The binder covered a tryptophan-rich surface, edged with charged residues, on an SH3 domain-containing protein from Alphaproteobacteria. It was an 85-residue minibinder that met this surface with its first helix, its third helix and a proline-containing C-terminal tail.

Target sequence: MRTVREGWTASYADPIRLSAGEAVRLTGREDIWDGHRWLWAVAPDGREGWVPDTLVVEGRAARDYSAQELTCAAGDRLTVIEELHGWVWCDNGKGSAGWVPLRCLS

Starting binder sequence: NREEERERDRRYYRRRMERFRRKLERLREEEPDDEDAQELIRMFEELMRMIEAGEFDEDFERRYEDFRRLFHRLRPFFGTDMPPQ

Modelled complex:
């Protein structure tokens, strides 16, 4: 469990989602943020978004991935499940989960 | 074709700029008199005008990179959290 130090608001309603083994098209756009590399990807269902560079192996998703973010408020207690490229996948215990920036957690 | 490419670029940049907009709204509220913050907001507004007009030429690319450079100079204020979305 970690406590939210600074609130976060999910900003996009239709985030990219991939299942392990799905083909992924990379457009060639990259974003490097504090040394972490993200790749712009197109899923088979047409959704687009940034994915961590380590997700794509030989043109396919190496595992399940969702870019879904979690809206949360300062003082919220979240279960931490995974940390990736400066983000933390958290579960709020109320039926919602998603990425929260590491800097937003205490 | 070129119209399709323009629409694809417009969708991409709108989505990127929305994340910047949220951070700039916080910055404007917390540092209304900061000169770098004011300049960053002005650059943002011009980029949004160009995006909506479909102006994705070399001038746009230069302005976008200038904006990103100034934004990165203020990174200690904003943190490290640009992707996902």
């Amino acid at each position: 469990m970690r406590t939210v130090r600074e609130g976060w608001t999910a900003s996009y309603a239709d985030p990219i989602r991939l299942s392990a083994g799905e083909a992924v098209r990379l457009t060639g756009r990259e974003d490097i943020w504090d040394g972490h590399r993200w790749l712009w990807a197109v899923a088979p269902d047409g959704r687009e978004g940034w994915v961590p560079d380590t997700l794509v192996v030989e043109g396919r998703a190496a595992r399940d991935y969702s870019a879904q973010e979690l809206t949360c408020a300062a003082g919220d207690r979240l279960t931490v499940i995974e940390e990736l490229h400066g983000w933390v996948w958290c579960d709020n215990g109320k039926g919602s989960a998603g990425w929260v920036p590491l800097r937003c957690l205490s | 074709n070129r119209e399709e490419e323009r629409e694809r670029d417009r969708r991409y940049y709108r989505r990127r700029m929305e994340r910047f907009r949220r951070k700039l709204e916080r910055l404007r509220e917390e540092e209304p008199d900061d000169e770098d913050a004011q300049e960053l907001i002005r650059m943002f507004e011009e980029l949004m005008r160009m995006i909506e007009a479909g102006e994705f030429d070399e001038d746009f690319e230069r302005r976008y990179e200038d904006f990103r450079r100034l934004f990165h100079r203020l990174r200690p204020f904003f943190g490290t959290d640009m992707p996902p979305q």

All structures and binding outcomes described here were computed, and none was measured. Each step mutated the reference, meaning the best design up to that point, which at first was the starting binder. Mutations always refer to the binder.

## Step 1: Y12F/T80G

For predicted binding, Y12F/T80G was essentially inconsequential, and the reference was kept. In helix 1, phenylalanine lay against target R29, W40 and W50 just as tyrosine had, suggesting that the ring sufficed for this packing. In the tail, glycine only grazed target D34, against which threonine had rested.

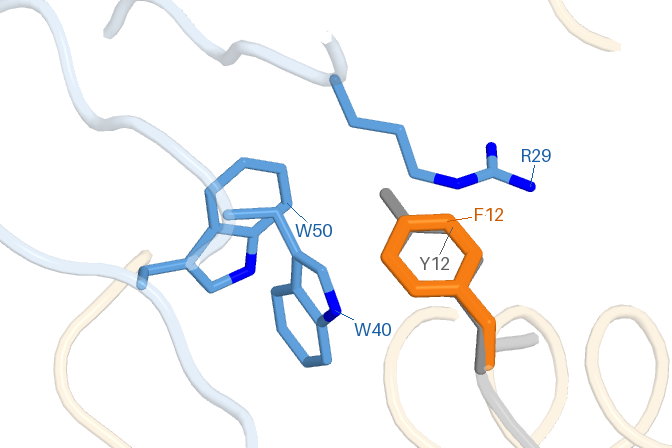
Y12F is shown with the old side chain in gray, the new one in orange, and target R29, W40 and W50 in blue. Only one of the repeated predictions is pictured each time, with dashes for its possible hydrogen bonds; the text counts only contacts that most of the models share.

## Step 2: T80S/Q85Y

Due to T80S/Q85Y, the modelled interaction was severely undermined. In the tail, T80 had touched target D34, and the backbone of Q85 had hydrogen-bonded to target E69. The variant could not be placed reliably, so poor accommodation of the bulky tyrosine was only a conjecture.

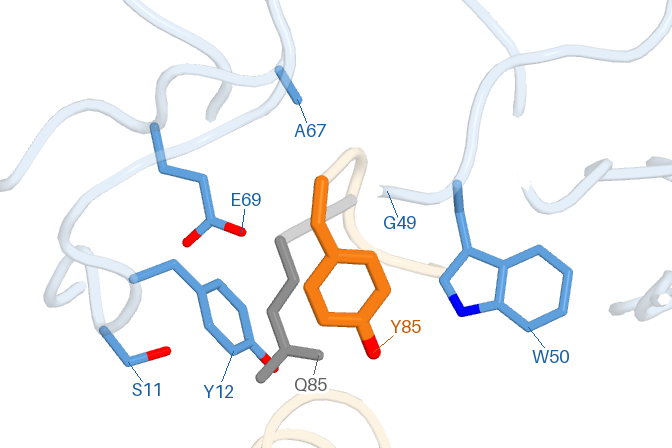
Q85Y is shown with target Y12, W50 and E69.

## Step 3: R22K/D81N

With R22K/D81N, predicted affinity fell far below that of the reference, and the pose became uncertain. R22 in helix 1 had contacted target S11. Tail residue D81 had packed against target W8, W87 and P101 and formed a salt bridge with target R103. Neutral asparagine cannot preserve that charge pair, a plausible cost, although R22K may have contributed.

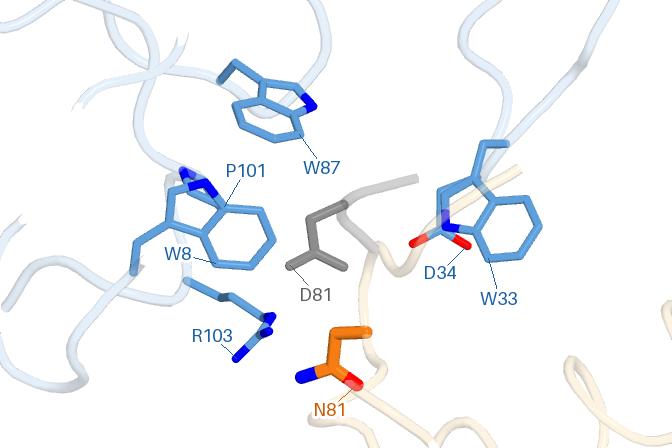
D81N is overlaid on the reference pose near target W8, W87, P101 and R103.

## Step 4: R15H/R16L

The computation for R15H/R16L gave much weaker binding and no dependable structure of the complex. In helix 1, R15 had lain against target Y12 and W40 and hydrogen-bonded to the backbone of target E48. Binder R16 had paired with target D31 and leaned on target W50. Both replacements were shorter and largely uncharged, and histidine may have lacked the reach for R15's partners.

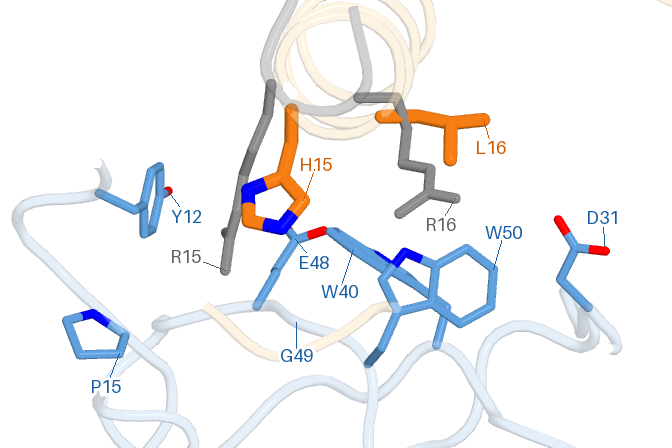
R15H/R16L is shown with target Y12, D31, W40, E48 and W50.

## Step 5: H72F/T80I

For binding to the target, H72F/T80I was predicted to be very harmful. H72 in helix 3 had rested on target W33, and binder T80 on target D34. Isoleucine may have suited that acidic neighbour poorly, but the new contacts could not be established.

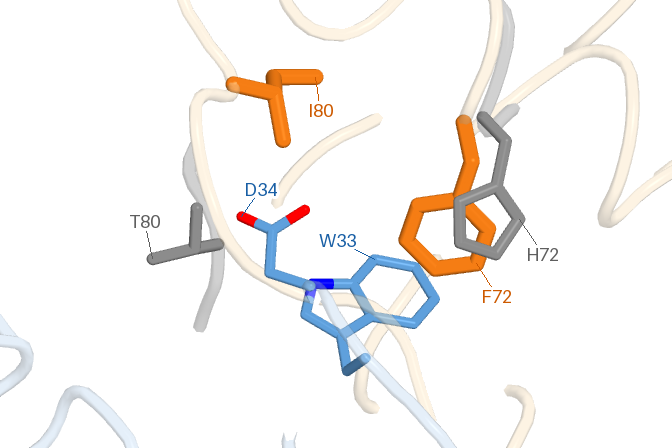
H72F/T80I is superimposed on the reference pose beside target W33 and D34.

## Step 6: R22V/M82I

R22V/M82I greatly weakened the computed interaction, leaving the binder's position in doubt. Binder R22 had reached target S11, while M82 in the tail had packed against target W33. Both flexible side chains became shorter and β-branched, perhaps fitting less well, and valine also tends to destabilize helices.

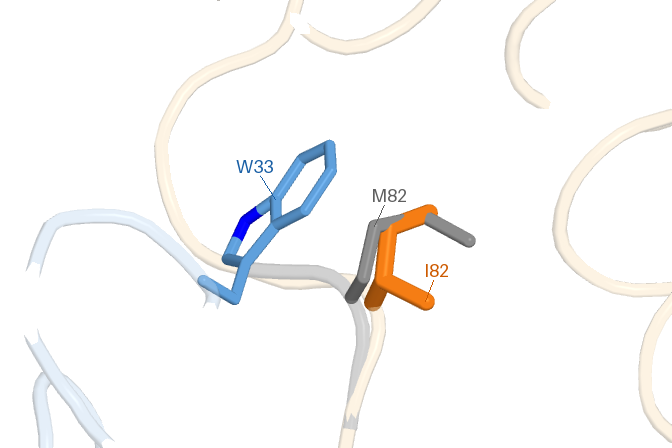
M82I is shown with target W33.

## Step 7: Y13Q/P83S

The next pair was Y13Q/P83S. Relative to the reference, expected affinity was lowered, and no clear pose emerged. Y13 in helix 1 had only brushed target R29, whereas tail residue P83 had nestled against target W38 and W50. Proline rings pack well on aromatic faces and stiffen a loop, making P83S the likelier, though unproven, cause.

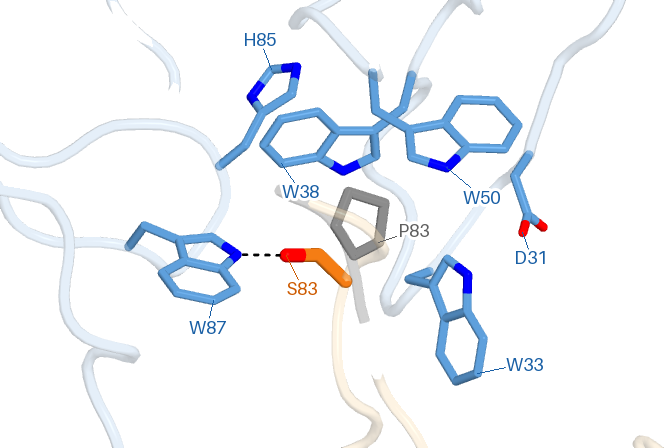
P83S is shown among target W33, W38, W50 and W87.

## Step 8: R68Y/Q85G

Weaker binding was computed for R68Y/Q85G. Tyrosine removed the charge through which R68, in helix 3, had paired with target D31. Glycine could in principle retain the tail's backbone bond to target E69, but might have loosened the chain. The model was too uncertain to show whether it did.

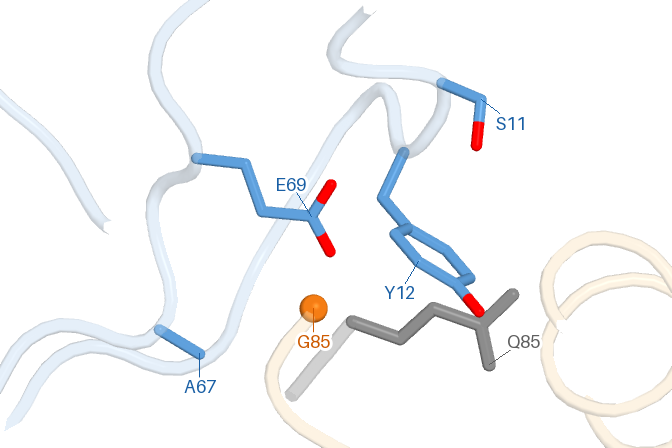
Q85G is shown with target S11, Y12, A67 and E69.

## Step 9: D9N/R15W

For modelled binding, D9N/R15W was highly detrimental, and the variant lacked a trustworthy pose. In helix 1, asparagine removed the charge behind D9's salt bridge to target R29. Rigid tryptophan may also have been unable to follow binder R15's path past target Y12 and W40 to the E48 backbone.

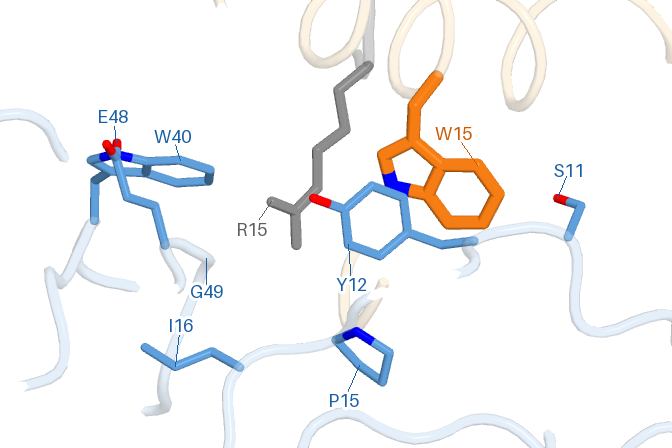
R15W is shown with target Y12, W40 and E48.

## Step 10: D81K/Q85V

Due to D81K/Q85V, the predicted interaction was undermined. Lysine reversed the tail charge that had attracted target R103, possibly causing repulsion. Valine changed the residue whose backbone had bonded to target E69, but the resulting arrangement remained unresolved.

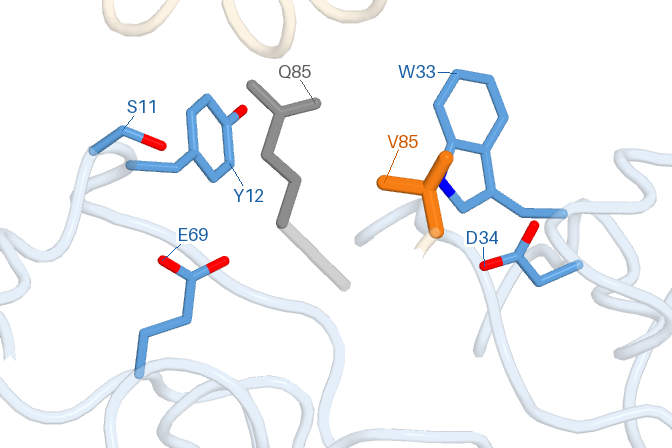
Q85V is laid onto the reference pose with target S11, Y12 and E69.

## Step 11: R19G/R75I

With R19G/R75I, computed affinity dropped below that of the reference. R19 in helix 1 had packed against target W8, hydrogen-bonded to target S11 and paired with target E69. R75 in helix 3 had paired with target D34. Losing both salt bridges offered a reasonable explanation, though no reliable pose supported it.

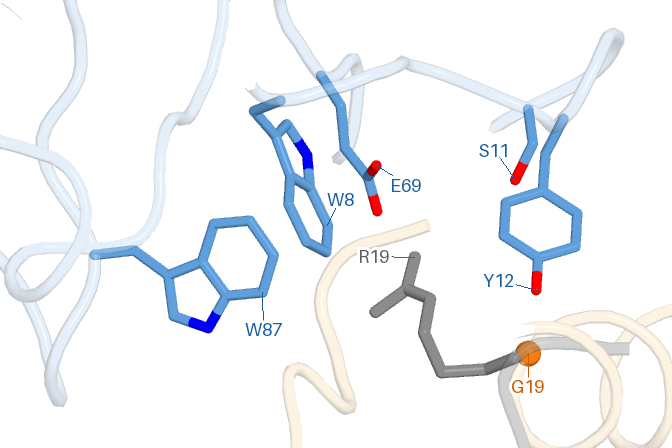
R19G is shown with target W8, S11 and E69.

## Step 12: G79D/M82L

The prediction for G79D/M82L was far weaker binding, with an ill-defined complex. In the tail, G79 had scarcely met target R103, and M82 had lain against target W33. Those contacts alone did not explain the loss. The loop may have needed glycine's backbone freedom or methionine's unbranched shape.

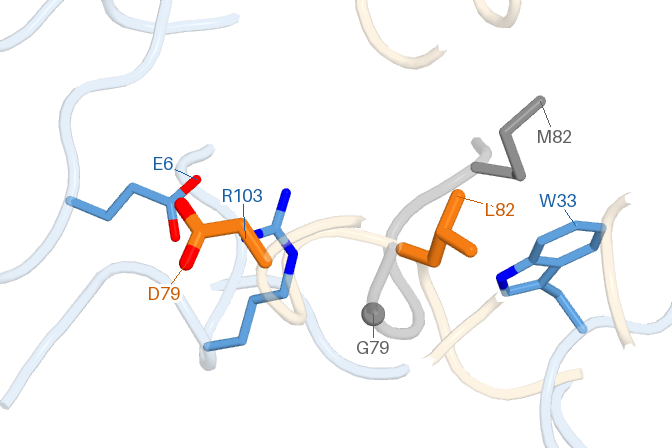
G79D/M82L is overlaid on the reference pose with target E6, W33 and R103.

## Step 13: R19L/D81E

For binding, R19L/D81E was expected to be very damaging. Leucine could not reproduce binder R19's polar bonds to target S11 and E69. Glutamate kept the charge that paired with target R103, but its extra length may have disturbed nearby packing. The new geometry could not be assigned with confidence.

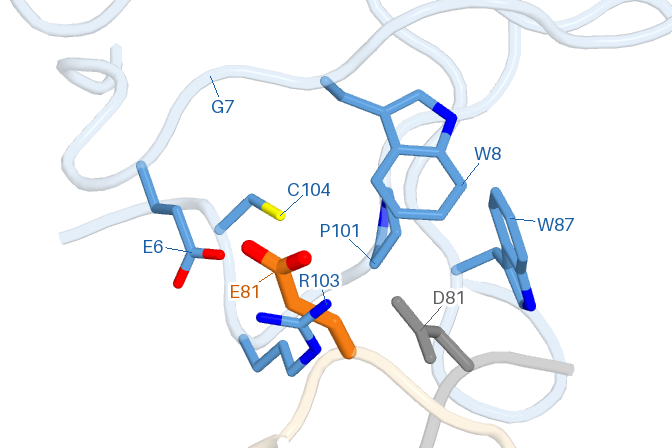
D81E is superimposed on the reference pose among target W8, W87, P101 and R103.

## Step 14: R19W/T80I

R19W/T80I sharply undermined the modelled interaction and yielded no credible placement. Tryptophan offered aromatic surface to target W8 but no charge for target E69. All three replacements of binder R19 had removed that charge, suggesting that it mattered. However, each had a companion mutation, and T80I had also featured in the loss at step 5.

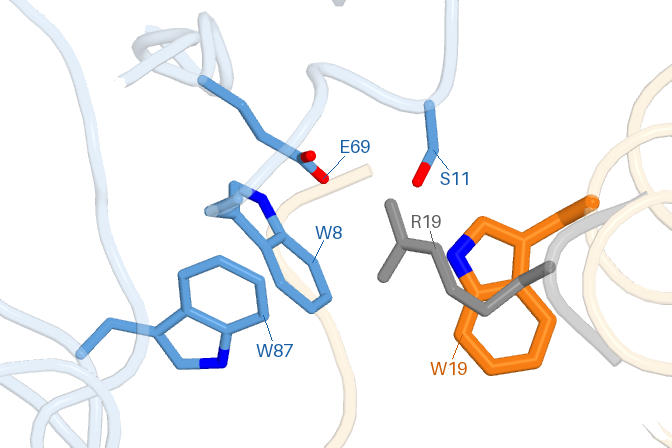
R19W is shown with target W8, S11, E69 and W87.

## Step 15: R16N/E18R

Next came R16N/E18R. Predicted affinity was raised, and this variant became the reference. In helix 1, N16 gave up arginine's salt bridge to target D31, but still packed against target W50 and gained a hydrogen bond to it. A compact amide may have suited this tryptophan, whose ring NH can donate such a bond. Binder position 18 made no persistent target contact before or after, although its charge reversal might have helped near an acidic target. Neither mutation was tested alone.

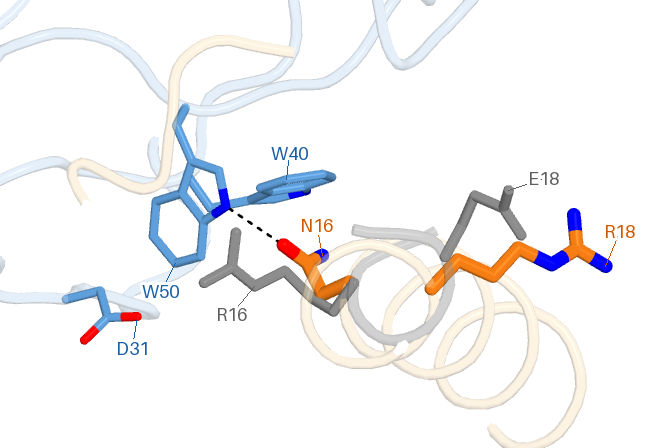
R16N/E18R is shown with target D31, W40 and W50.

## Step 16: D9L/F20L

For D9L/F20L, computed binding was much weaker than that of the new reference, and the pose was unreliable. In helix 1, D9 had paired with target R29, and F20 had packed against target W33. Leucine supplied neither the charge nor the aromatic face, and either loss could have mattered.

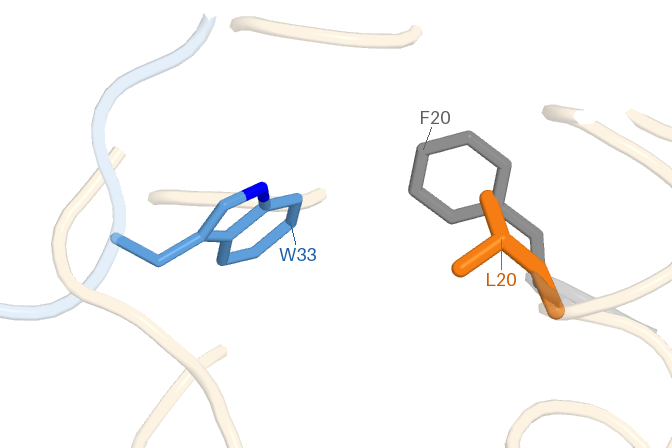
F20L is laid onto the reference pose beside target W33.

## Step 17: N1S/Y12F

For predicted binding, N1S/Y12F was highly beneficial, and both mutations joined R16N/E18R in the reference. The binder's N-terminal residue had no lasting target contact in either form, and F12 kept tyrosine's packing against target R29, W40 and W50.

The changes lay elsewhere. Binder R15 exchanged its hydrogen bond to the target E48 backbone for one to the target A13 backbone, and its own backbone bonded to target Y12. Binder R18 also settled against target Y12. Removing the hydroxyl may have let helix 1 shift, but Y12F had brought no gain in step 1, so the benefit could not be assigned to it alone.

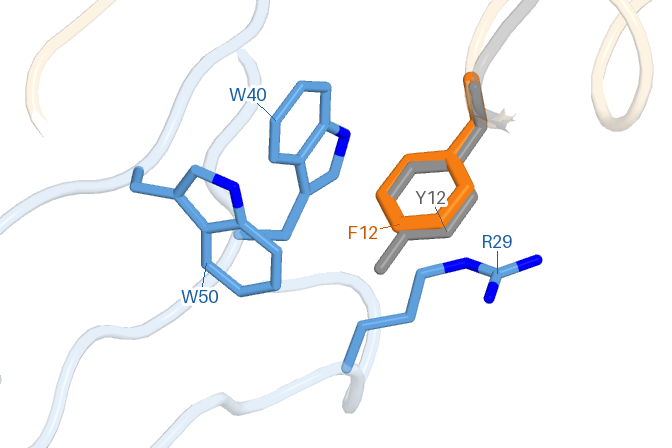
Y12F is shown with target R29, W40 and W50.

## The resulting interface

The best design carried N1S/Y12F/R16N/E18R. It was predicted to bind far better than the starting binder, with a confidently modelled interface.

Final binder sequence: SREEERERDRRFYRRNMRRFRRKLERLREEEPDDEDAQELIRMFEELMRMIEAGEFDEDFERRYEDFRRLFHRLRPFFGTDMPPQ

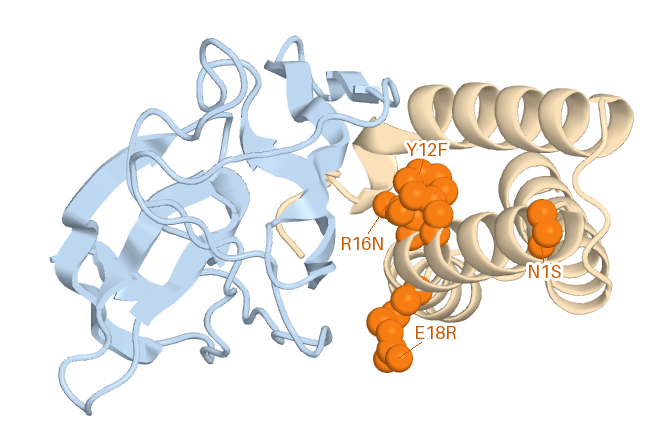
The whole final complex is shown with the target in pale blue, the binder in pale orange and the side chains of N1S/Y12F/R16N/E18R as orange spheres.

The predictions favored a binder that covered the target's tryptophans with rings and flexible nonpolar groups. Binder F12 lay against target W40 and W50, while binder F20, F71 and M82 gathered at target W33. Tail prolines P83 and P84 together contacted target W33, W38, W50, W87 and W99. At binder position 16, the favored design used a small amide to hydrogen-bond to target W50.

Around this core, the predictions favored complementary charges: binder D9 and D81 facing target R29 and R103, and binder R19, R26, R68 and R75 facing target E69, E6, D31 and D34, respectively. Binder arginines 15, 18 and 19 also packed around target Y12.

Because mutations came in pairs, these preferences remained inferences. With that caution, the predictions argued against removing the charges at binder positions 9, 15, 19 and 81, lengthening D81, branching M82, or giving up the rings of F20 and P83.